# A helical minibinder against a bacterial L,D-transpeptidase domain

The target was a bacterial protein containing an L,D-transpeptidase (L,D-TPase) catalytic domain, and the sequence used may represent only one domain of it. The site combined a group of strands near the start of the chain with a helix and short tail at its C-terminal end.

Target sequence: MVDDIIVKSRDKETVAIVVNKSERSLTIYKGGIPFRVYSVGLGRNGSKDKLYAGDGATPEGRYHIIKKLANSHYYKALLINYPNEEDRRQFIREKRLGNIPRKAGMGGLIEIHGGGKDNMTYGCIALDNKPMDEVFNLVNVGTPVAIVGAVDYENSIAAAIKGL

The starting design, a 75-residue minibinder that met the site with two helices: DDDDDEALREFRRRVRKLRRGYRRIYRKLKRLLRRAQDDGDADGARRYRKKMRLARIVFRFMLRMAVEFYREKRQ

Structure prediction before any mutation:
Amino acid sequence: MVDDIIVKSRDKETVAIVVNKSERSLTIYKGGIPFRVYSVGLGRNGSKDKLYAGDGATPEGRYHIIKKLANSHYYKALLINYPNEEDRRQFIREKRLGNIPRKAGMGGLIEIHGGGKDNMTYGCIALDNKPMDEVFNLVNVGTPVAIVGAVDYENSIAAAIKGL
Amino acid sequence: DDDDDEALREFRRRVRKLRRGYRRIYRKLKRLLRRAQDDGDADGARRYRKKMRLARIVFRFMLRMAVEFYREKRQ
Repeated sequence: MVDDIIVKSRDKETVAIVVNKSERSLTIYKGGIPFRVYSVGLGRNGSKDKLYAGDGATPEGRYHIIKKLANSHYYKALLINYPNEEDRRQFIREKRLGNIPRKAGMGGLIEIHGGGKDNMTYGCIALDNKPMDEVFNLVNVGTPVAIVGAVDYENSIAAAIKGL
Repeated sequence: DDDDDEALREFRRRVRKLRRGYRRIYRKLKRLLRRAQDDGDADGARRYRKKMRLARIVFRFMLRMAVEFYREKRQ
């Protein structure tokens, strides 16, 4: 997941975002190289992978930016395509297993947004406003976003130098 | 509650993981370089030397960002 995003960023000389939940960090990769890192806030249960609306978790998976909001109630925002197809399959499976409240939906409207990294969210990824300005200006619709529990640094370095 | 100790522990943990990952890729590349040298593969040897230099550059970037991230958390 992270290694594929880094390789694509290098090969296309484009930007990619990696959110590391265990470190509460957002890293911008540019041309396959780490370029910027920012502190983030996560959902109230952000260490867990998101299963349903209202669980307070920040999702894990491979996403991309689908919308940029220059004026948001959280300063600026970048909407990702949560839920993706894997999230939908996981939701159906976990609901059948009884791990999701019967009336709970999957949720949606997961953003990387400003307003302060210390804001407690319901699953969004929160930045201070200055970092949010920088991220907002560096990324576009379609920019890949990997949200992971932890990063394997051997694989990250290997991906950055792969094919050279 | 003074969280400076927690920030320092997180920083040290991140640096340890980063150094471990770099050491693993370095050892892998060094073995590949030795094999290319033993086989007389001059082009392969040049590629692995270049990858070793690039891996060190990437590692130093990641280490710098870990230091910057730690400084940000202290604020």

All structures were computed, and each change in binding reflects how a structure prediction model rated that variant's interface, with nothing measured experimentally. Every variant was made from the best design up to that point, called the baseline.

## The strands and the middle of the interface

The first variant combined Arg14→His and Phe69→Tyr, and computed binding fell sharply. In the baseline, Arg14 on the binder's first helix formed a salt bridge with target Glu23, while Phe69 on the second lay against target Ser25, Val37, Tyr38 and Ser39. The variant could not be placed reliably on the target, leaving it unclear whether the shorter side chain at 14, the added hydroxyl at 69 or their combination was responsible.

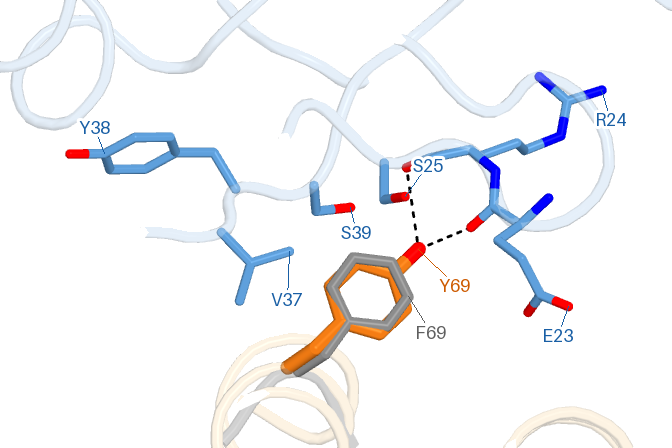
Binder Phe69→Tyr near target Ser25, Val37, Tyr38 and Ser39, with the old side chain gray, the new one orange and target residues blue. Dashes in these pictures mark polar contacts in a single prediction; the discussion ignores those that don't recur across predictions.

Tyr22→Lys with Val58→Ala was predicted to be very damaging. Tyr22 and Val58 had converged from the two binder helices on target Ile157, and Val58 also touched target Ala160. No dependable arrangement emerged for the variant. Adding a charge and shrinking a neighboring side chain plausibly left this nonpolar patch poorly covered.

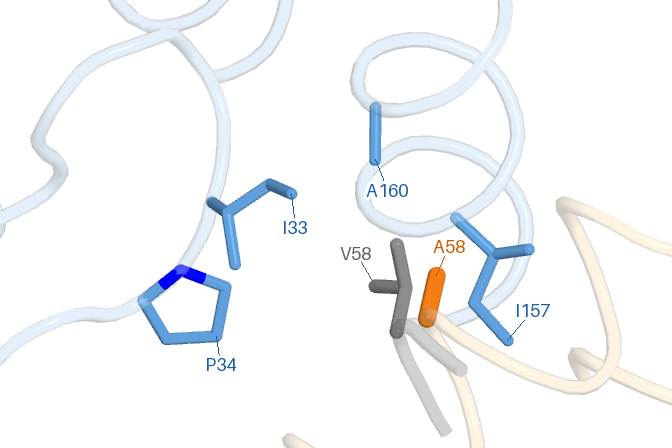
Binder Val58→Ala beside target Ile33, Pro34, Ile157 and Ala160.

Two swaps on the second helix, Phe61→Asn and Met65→Leu, were predicted to stabilize the complex. Both positions kept their partners: target Ile33 for residue 61, and target Pro34 through Val37 for residue 65. Across the interface, binder Arg14 gained contact with target Tyr153, and target Glu154 acquired a salt bridge from binder Arg24 and a contact from binder Ile25. Leucine may have fitted the strand with less flexibility than methionine, although neither swap was tested alone. Both entered the baseline.

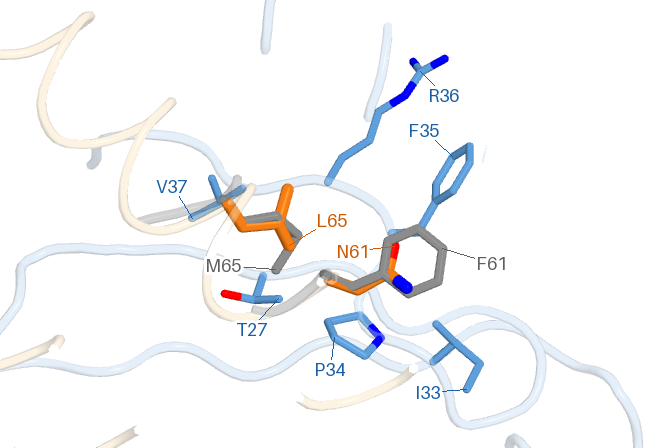
Binder Met65→Leu and Phe61→Asn along target Ile33 through Val37.

## Along the target's C-terminal helix

Lys17→Gln and Ile25→Val, both on the first helix, left computed binding about the same. Glutamine rested against target Tyr153 as lysine had, suggesting that this contact did not need a charge. The smaller valine retained target Ile157 but gave up target Glu154 and Ala158. The baseline stayed as it was.

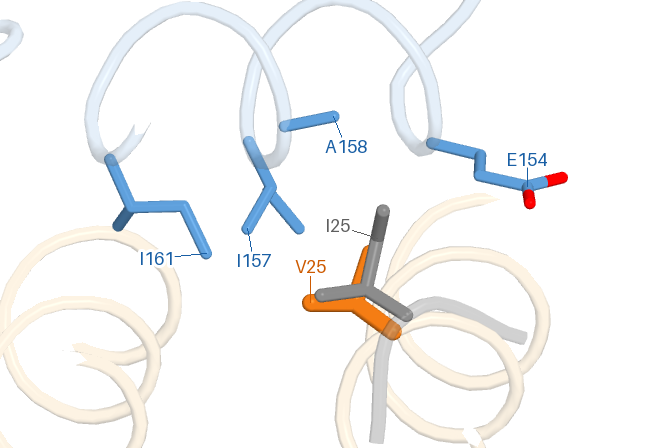
Binder Ile25→Val facing target Glu154, Ile157 and Ala158.

With Gly21→His and Asn61→Glu, computed binding dropped steeply. Binder Gly21 had only grazed target Glu154 and Ile157, and Asn61 had leaned on target Ile33. The variant's position was too uncertain to read contacts from. A histidine ring may have needed room that was unavailable between the helices, and glutamate would have brought a charge beside a nonpolar side chain.

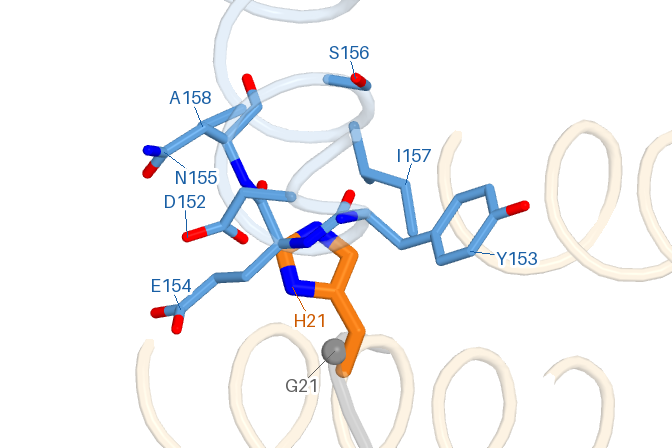
Binder Gly21→His near target Tyr153, Glu154 and Ile157, with the variant laid onto the baseline's pose.

The pairing of Leu29→Trp and Val58→Asp was predicted to destabilize the complex severely. In the baseline, binder Leu29 met target Ile161, and Val58 sat against target Ile157 and Ala160. Aspartate is costly to bury among such residues, and tryptophan is much bulkier than leucine. Either could have spoiled the fit, but there was no trustworthy structure to distinguish them.

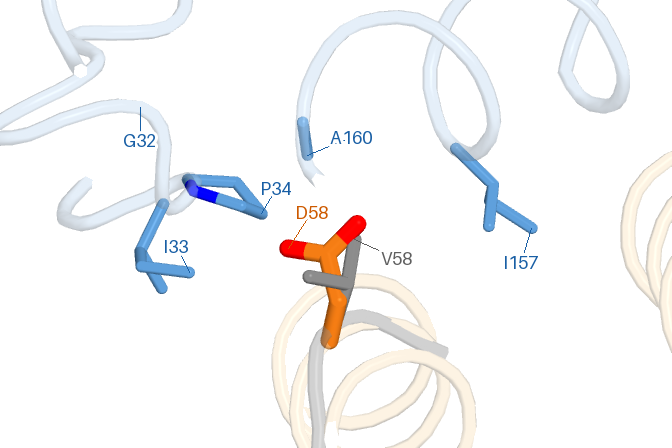
Binder Val58→Asp superimposed on the baseline's pose, near target Pro34, Ile157 and Ala160.

Next came Leu18→Ala and Ala55→Met, which sent computed binding far down. Binder Leu18 had covered target Tyr153, and Ala55 had fitted against target Ile161. The model found no convincing placement for this variant. A reasonable inference was that one swap removed useful hydrophobic surface, the other crowded a close contact, or both.

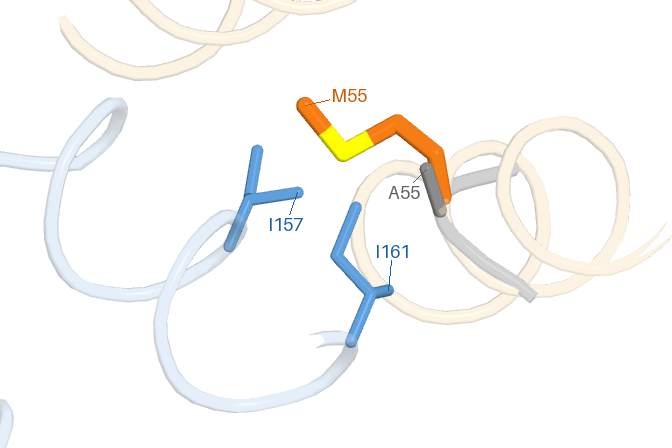
Binder Ala55→Met beside target Ile157 and Ile161, overlaid on the baseline's pose.

## The target's tail and the junction of helix and strands

Tyr22→Val together with Lys51→Arg was predicted to be damaging. Valine still reached target Ile157 from the first helix. On the second, Lys51 had lain against target Leu164, whereas arginine only brushed target Ile161, Gly163 and Leu164. Keeping the positive charge thus did not preserve the fit against the tail, though losing the aromatic ring at binder position 22 may also have mattered.

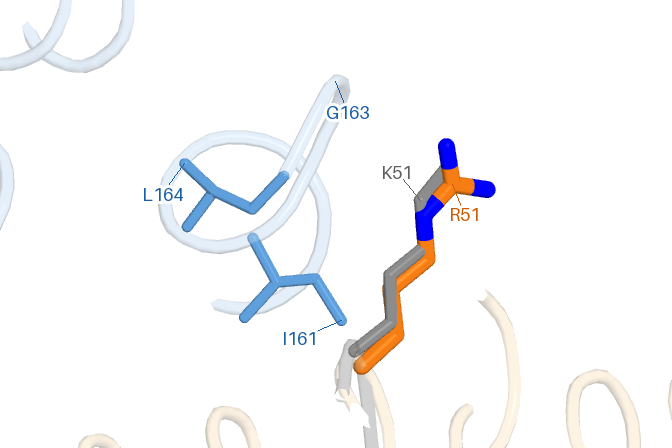
Binder Lys51→Arg near target Ile161, Gly163 and Leu164.

For Arg14→His with Met62→Tyr, computed binding went up. Binder Tyr62 kept methionine's contacts with target Pro34, Ser156 and Ile157, added target Tyr29 and Tyr153, and formed a hydrogen bond to that Tyr29. Its ring and hydroxyl appeared well suited to spanning the target's strands and helix. Binder His14 replaced the salt bridge with hydrogen bonds to target Glu23 and Tyr153, and binder Asn61 picked up target Pro34.

Both swaps were carried forward, with the credit undivided. Histidine was evidently acceptable at position 14 in this setting, which cast suspicion on Phe69→Tyr in the first variant, although the backgrounds differed.

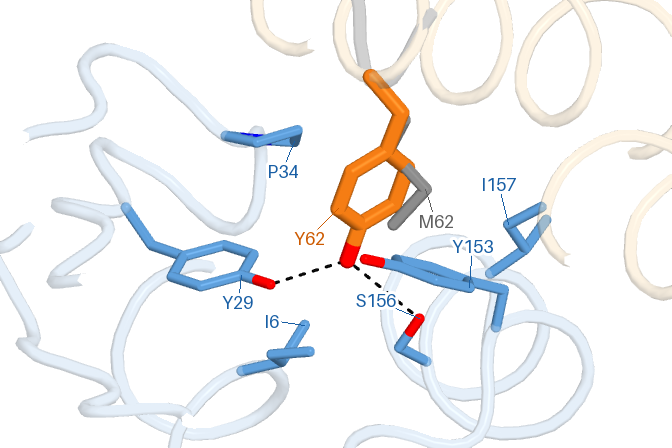
Binder Met62→Tyr among target Tyr29, Pro34, Tyr153, Ser156 and Ile157.

Replacing two lysines, through Lys28→Gln and Lys51→Val, was predicted to destabilize the complex. Neutral Gln28 lost the salt bridge to target Glu154 and found no lasting partner, while Val51 still touched target Leu164. Binder Leu29 came away from target Ile161, and a new hydrogen bond from binder Arg64 to the backbone of target Phe35 did not compensate. The missing charge pair was a likely contributor.

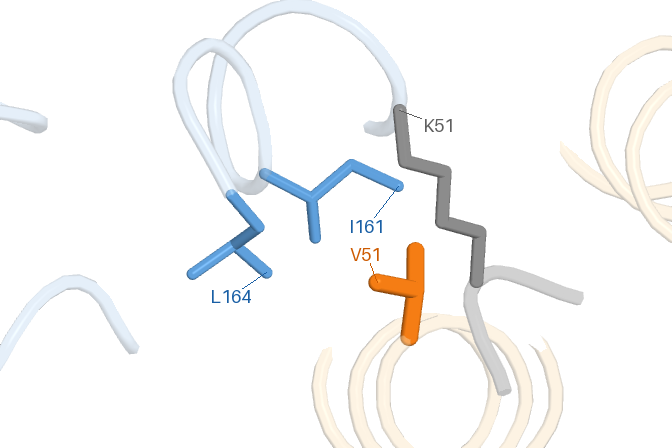
Binder Lys51→Val next to target Ile161 and Leu164.

Ile25→Val returned, this time with Asp43→Ala, and the combination was predicted to be advantageous. Binder Val25 contacted target Glu154 and Ile157, where isoleucine had met target Ile157 and Ala158. Position 43, on the second helix, had no consistent target contact before or after. Binder Lys51 gained a hydrogen bond to the backbone of target Leu164, while binder Leu54 lost touch with that residue. These shifts did not clearly explain the gain, particularly as the earlier variant with Val25 had been neutral. Both swaps joined the baseline.

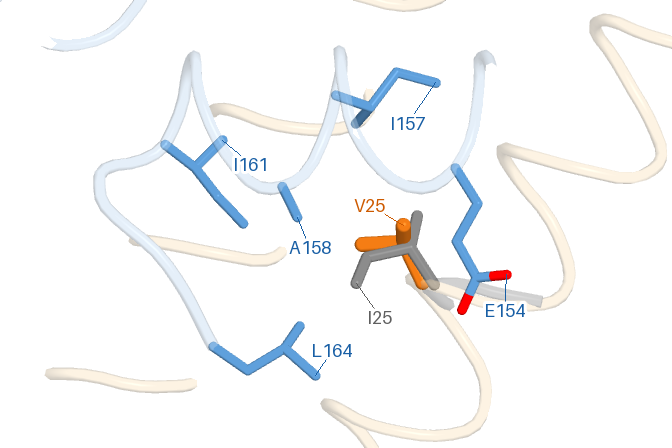
Binder Ile25→Val with target Glu154, Ile157, Ala158 and Leu164.

## Around target Ile157

Val58→Glu and Asn61→Leu caused a large fall in computed binding. Binder Val58 had been seated on target Ile157 and Ala160, with Asn61 against target Ile33 and Pro34. The variant had no reliable bound arrangement. Leucine seemed chemically compatible with its nonpolar neighbors, making the charge at 58 the stronger suspect. All three replacements of Val58 had now accompanied large predicted losses, though always alongside another swap.

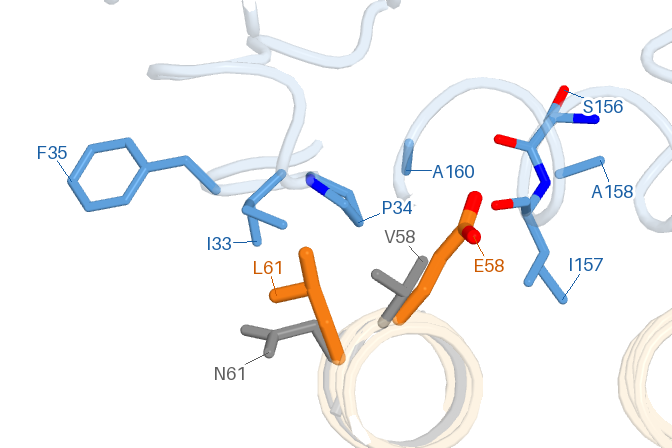
Binder Val58→Glu and Asn61→Leu laid onto the baseline's pose, near target Ile33, Pro34, Ile157 and Ala160.

On the first helix, Gly21→Lys plus Val25→Trp was predicted to be highly damaging. Gly21 had skimmed target Tyr153, Glu154 and Ile157, and Val25, one turn along, touched the latter two. Enlarging both probably prevented the helices from approaching closely, consistent with the earlier histidine at 21. The predicted placement was too doubtful to confirm this.

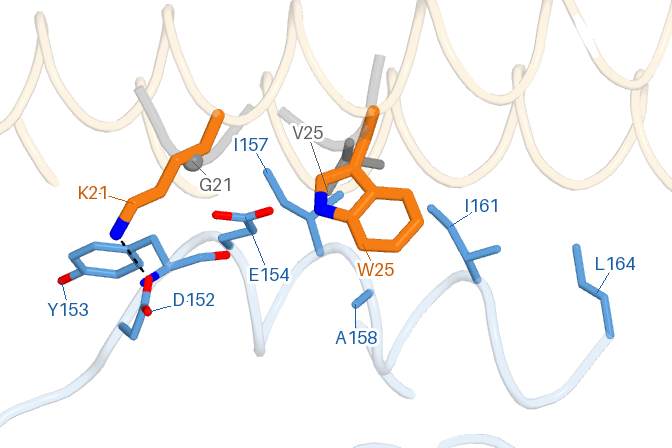
Binder Val25→Trp and Gly21→Lys opposite target Tyr153, Glu154, Ile157 and Ile161.

## The two ends of the interface

Lys30→Leu and Phe69→Leu were predicted to be tolerated, with little net change. Binder position 30 made no sustained target contact in either form. Leu69 held on to target Ser25, Val37 and Ser39 but lost target Tyr38. Meanwhile, binder Glu10 formed a salt bridge with target Arg24, His14 settled against target Glu23, and binder Glu72 hydrogen-bonded to the backbone of target Ser39. These additions may have offset the smaller footprint at 69. Neither swap was kept.

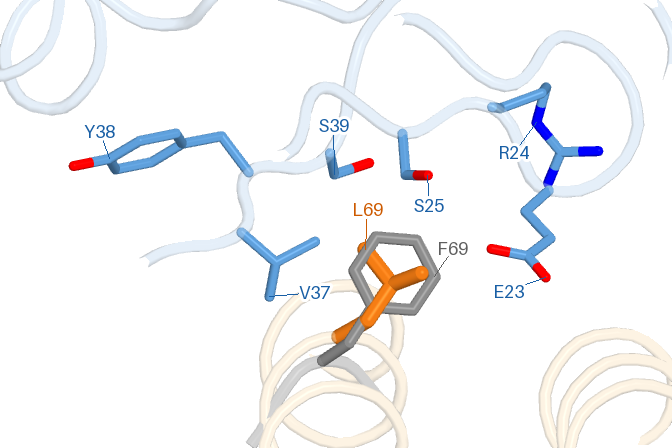
Binder Phe69→Leu over target Ser25, Val37, Tyr38 and Ser39.

Introducing Ala55→Leu and Lys73→Leu on the second helix lowered computed binding. Despite its greater size, Leu55 made only glancing contact with target Ile157 and Ile161, whereas alanine had fitted against the latter. Position 73 traded a faint contact with target Glu23 for one with target Ser39. Two hydrogen bonds disappeared, from binder His14 to target Tyr153 and from binder Lys51 to target Leu164. Extra bulk at 55 may have nudged the binder out of alignment.

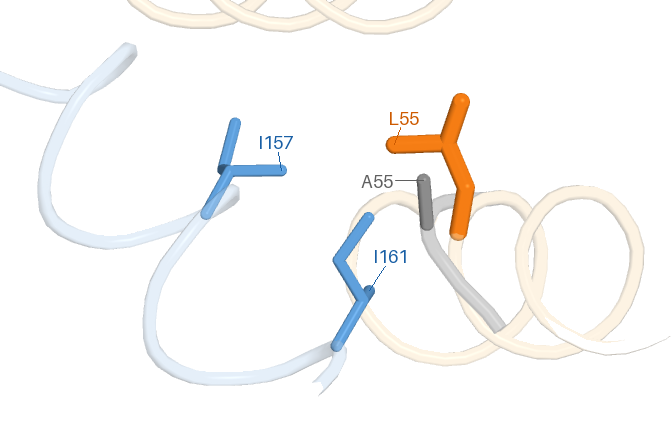
Binder Ala55→Leu facing target Ile157 and Ile161.

The variant carrying Tyr22→Met and Lys51→Trp was predicted to destabilize the complex greatly. Methionine made fuller contact with target Ile157, which tyrosine only grazed in this baseline. Tryptophan, however, lay against target Ile161 and Lys162, giving up lysine's contact with target Leu164 and its hydrogen bonds to the backbone of target Gly163 and Leu164. Losing this hold on the tail was the more visible explanation, though the swap at 22 could not be excluded.

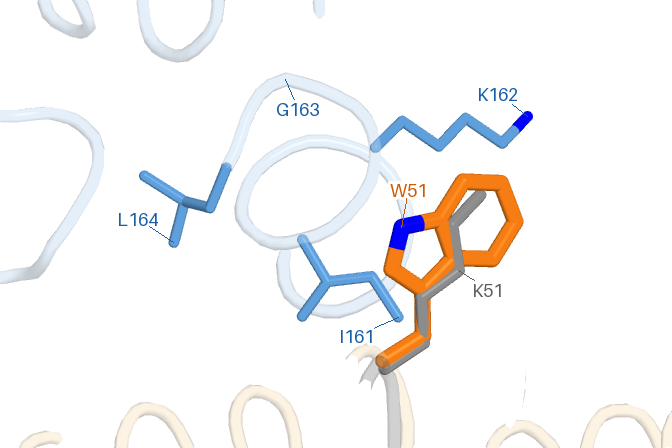
Binder Lys51→Trp alongside target Ile161 through Leu164.

After Lys28→Arg and Leu54→Ala, computed binding was essentially unchanged. Arginine preserved the salt bridge to target Glu154, supporting the idea that position 28 needed a positive charge, but no longer touched target Leu164. Binder Leu54 had rested on target Ile161, while alanine scarcely reached target Ile161 and Leu164. Binder Lys51 also lost its hydrogen bond to target Leu164, so that bond alone appeared dispensable. The baseline was retained.

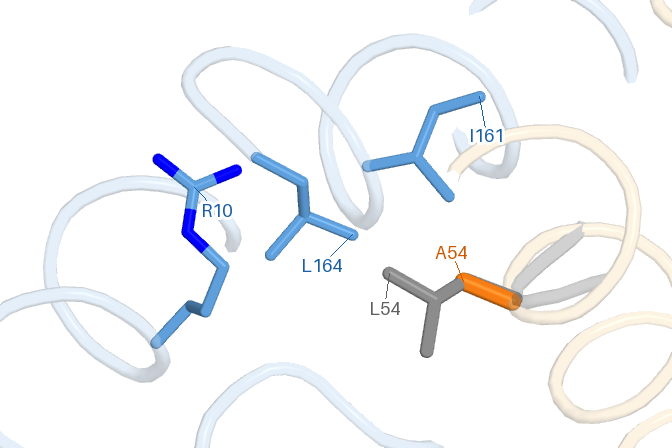
Binder Leu54→Ala with target Arg10, Ile161 and Leu164.

## The interface as a whole

The best design was the variant that added Ile25→Val and Asp43→Ala to the previously adopted Phe61→Asn, Met65→Leu, Arg14→His and Met62→Tyr. Its computed binding was far above that of the starting design, and its interface was predicted with confidence.

Final sequence: DDDDDEALREFRRHVRKLRRGYRRVYRKLKRLLRRAQDDGDAAGARRYRKKMRLARIVFRNYLRLAVEFYREKRQ

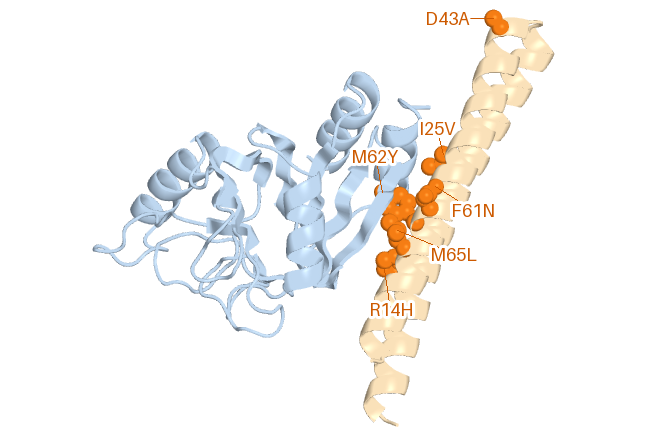
The whole final complex, with the target pale blue, the binder pale orange and side chains that differ from the start as orange spheres.

The predictions favored a closely fitted, mostly hydrophobic center, although paired swaps left each position's role an inference. On the binder's second helix, this meant valine at 58 against target Ile157 and Ala160, tyrosine at 62 linking the target's helix and strands, and nonpolar side chains at 65 and 69 along the strands, with neutral asparagine acceptable at 61. On the first helix, Leu18 and a modest branched residue at 25 covered the target's helix.

Around that center, the predictions favored polar partners: binder His14 for target Glu23 and Tyr153, lysine or arginine at 28 for target Glu154, and lysine at 51 for the target's tail. The changes to avoid were those that accompanied predicted losses, chiefly enlarging binder Gly21 or Ala55, shrinking or charging Val58, trimming Leu18, replacing Tyr22 or Lys51, and introducing tryptophan at 25 or 29 or tyrosine at 69.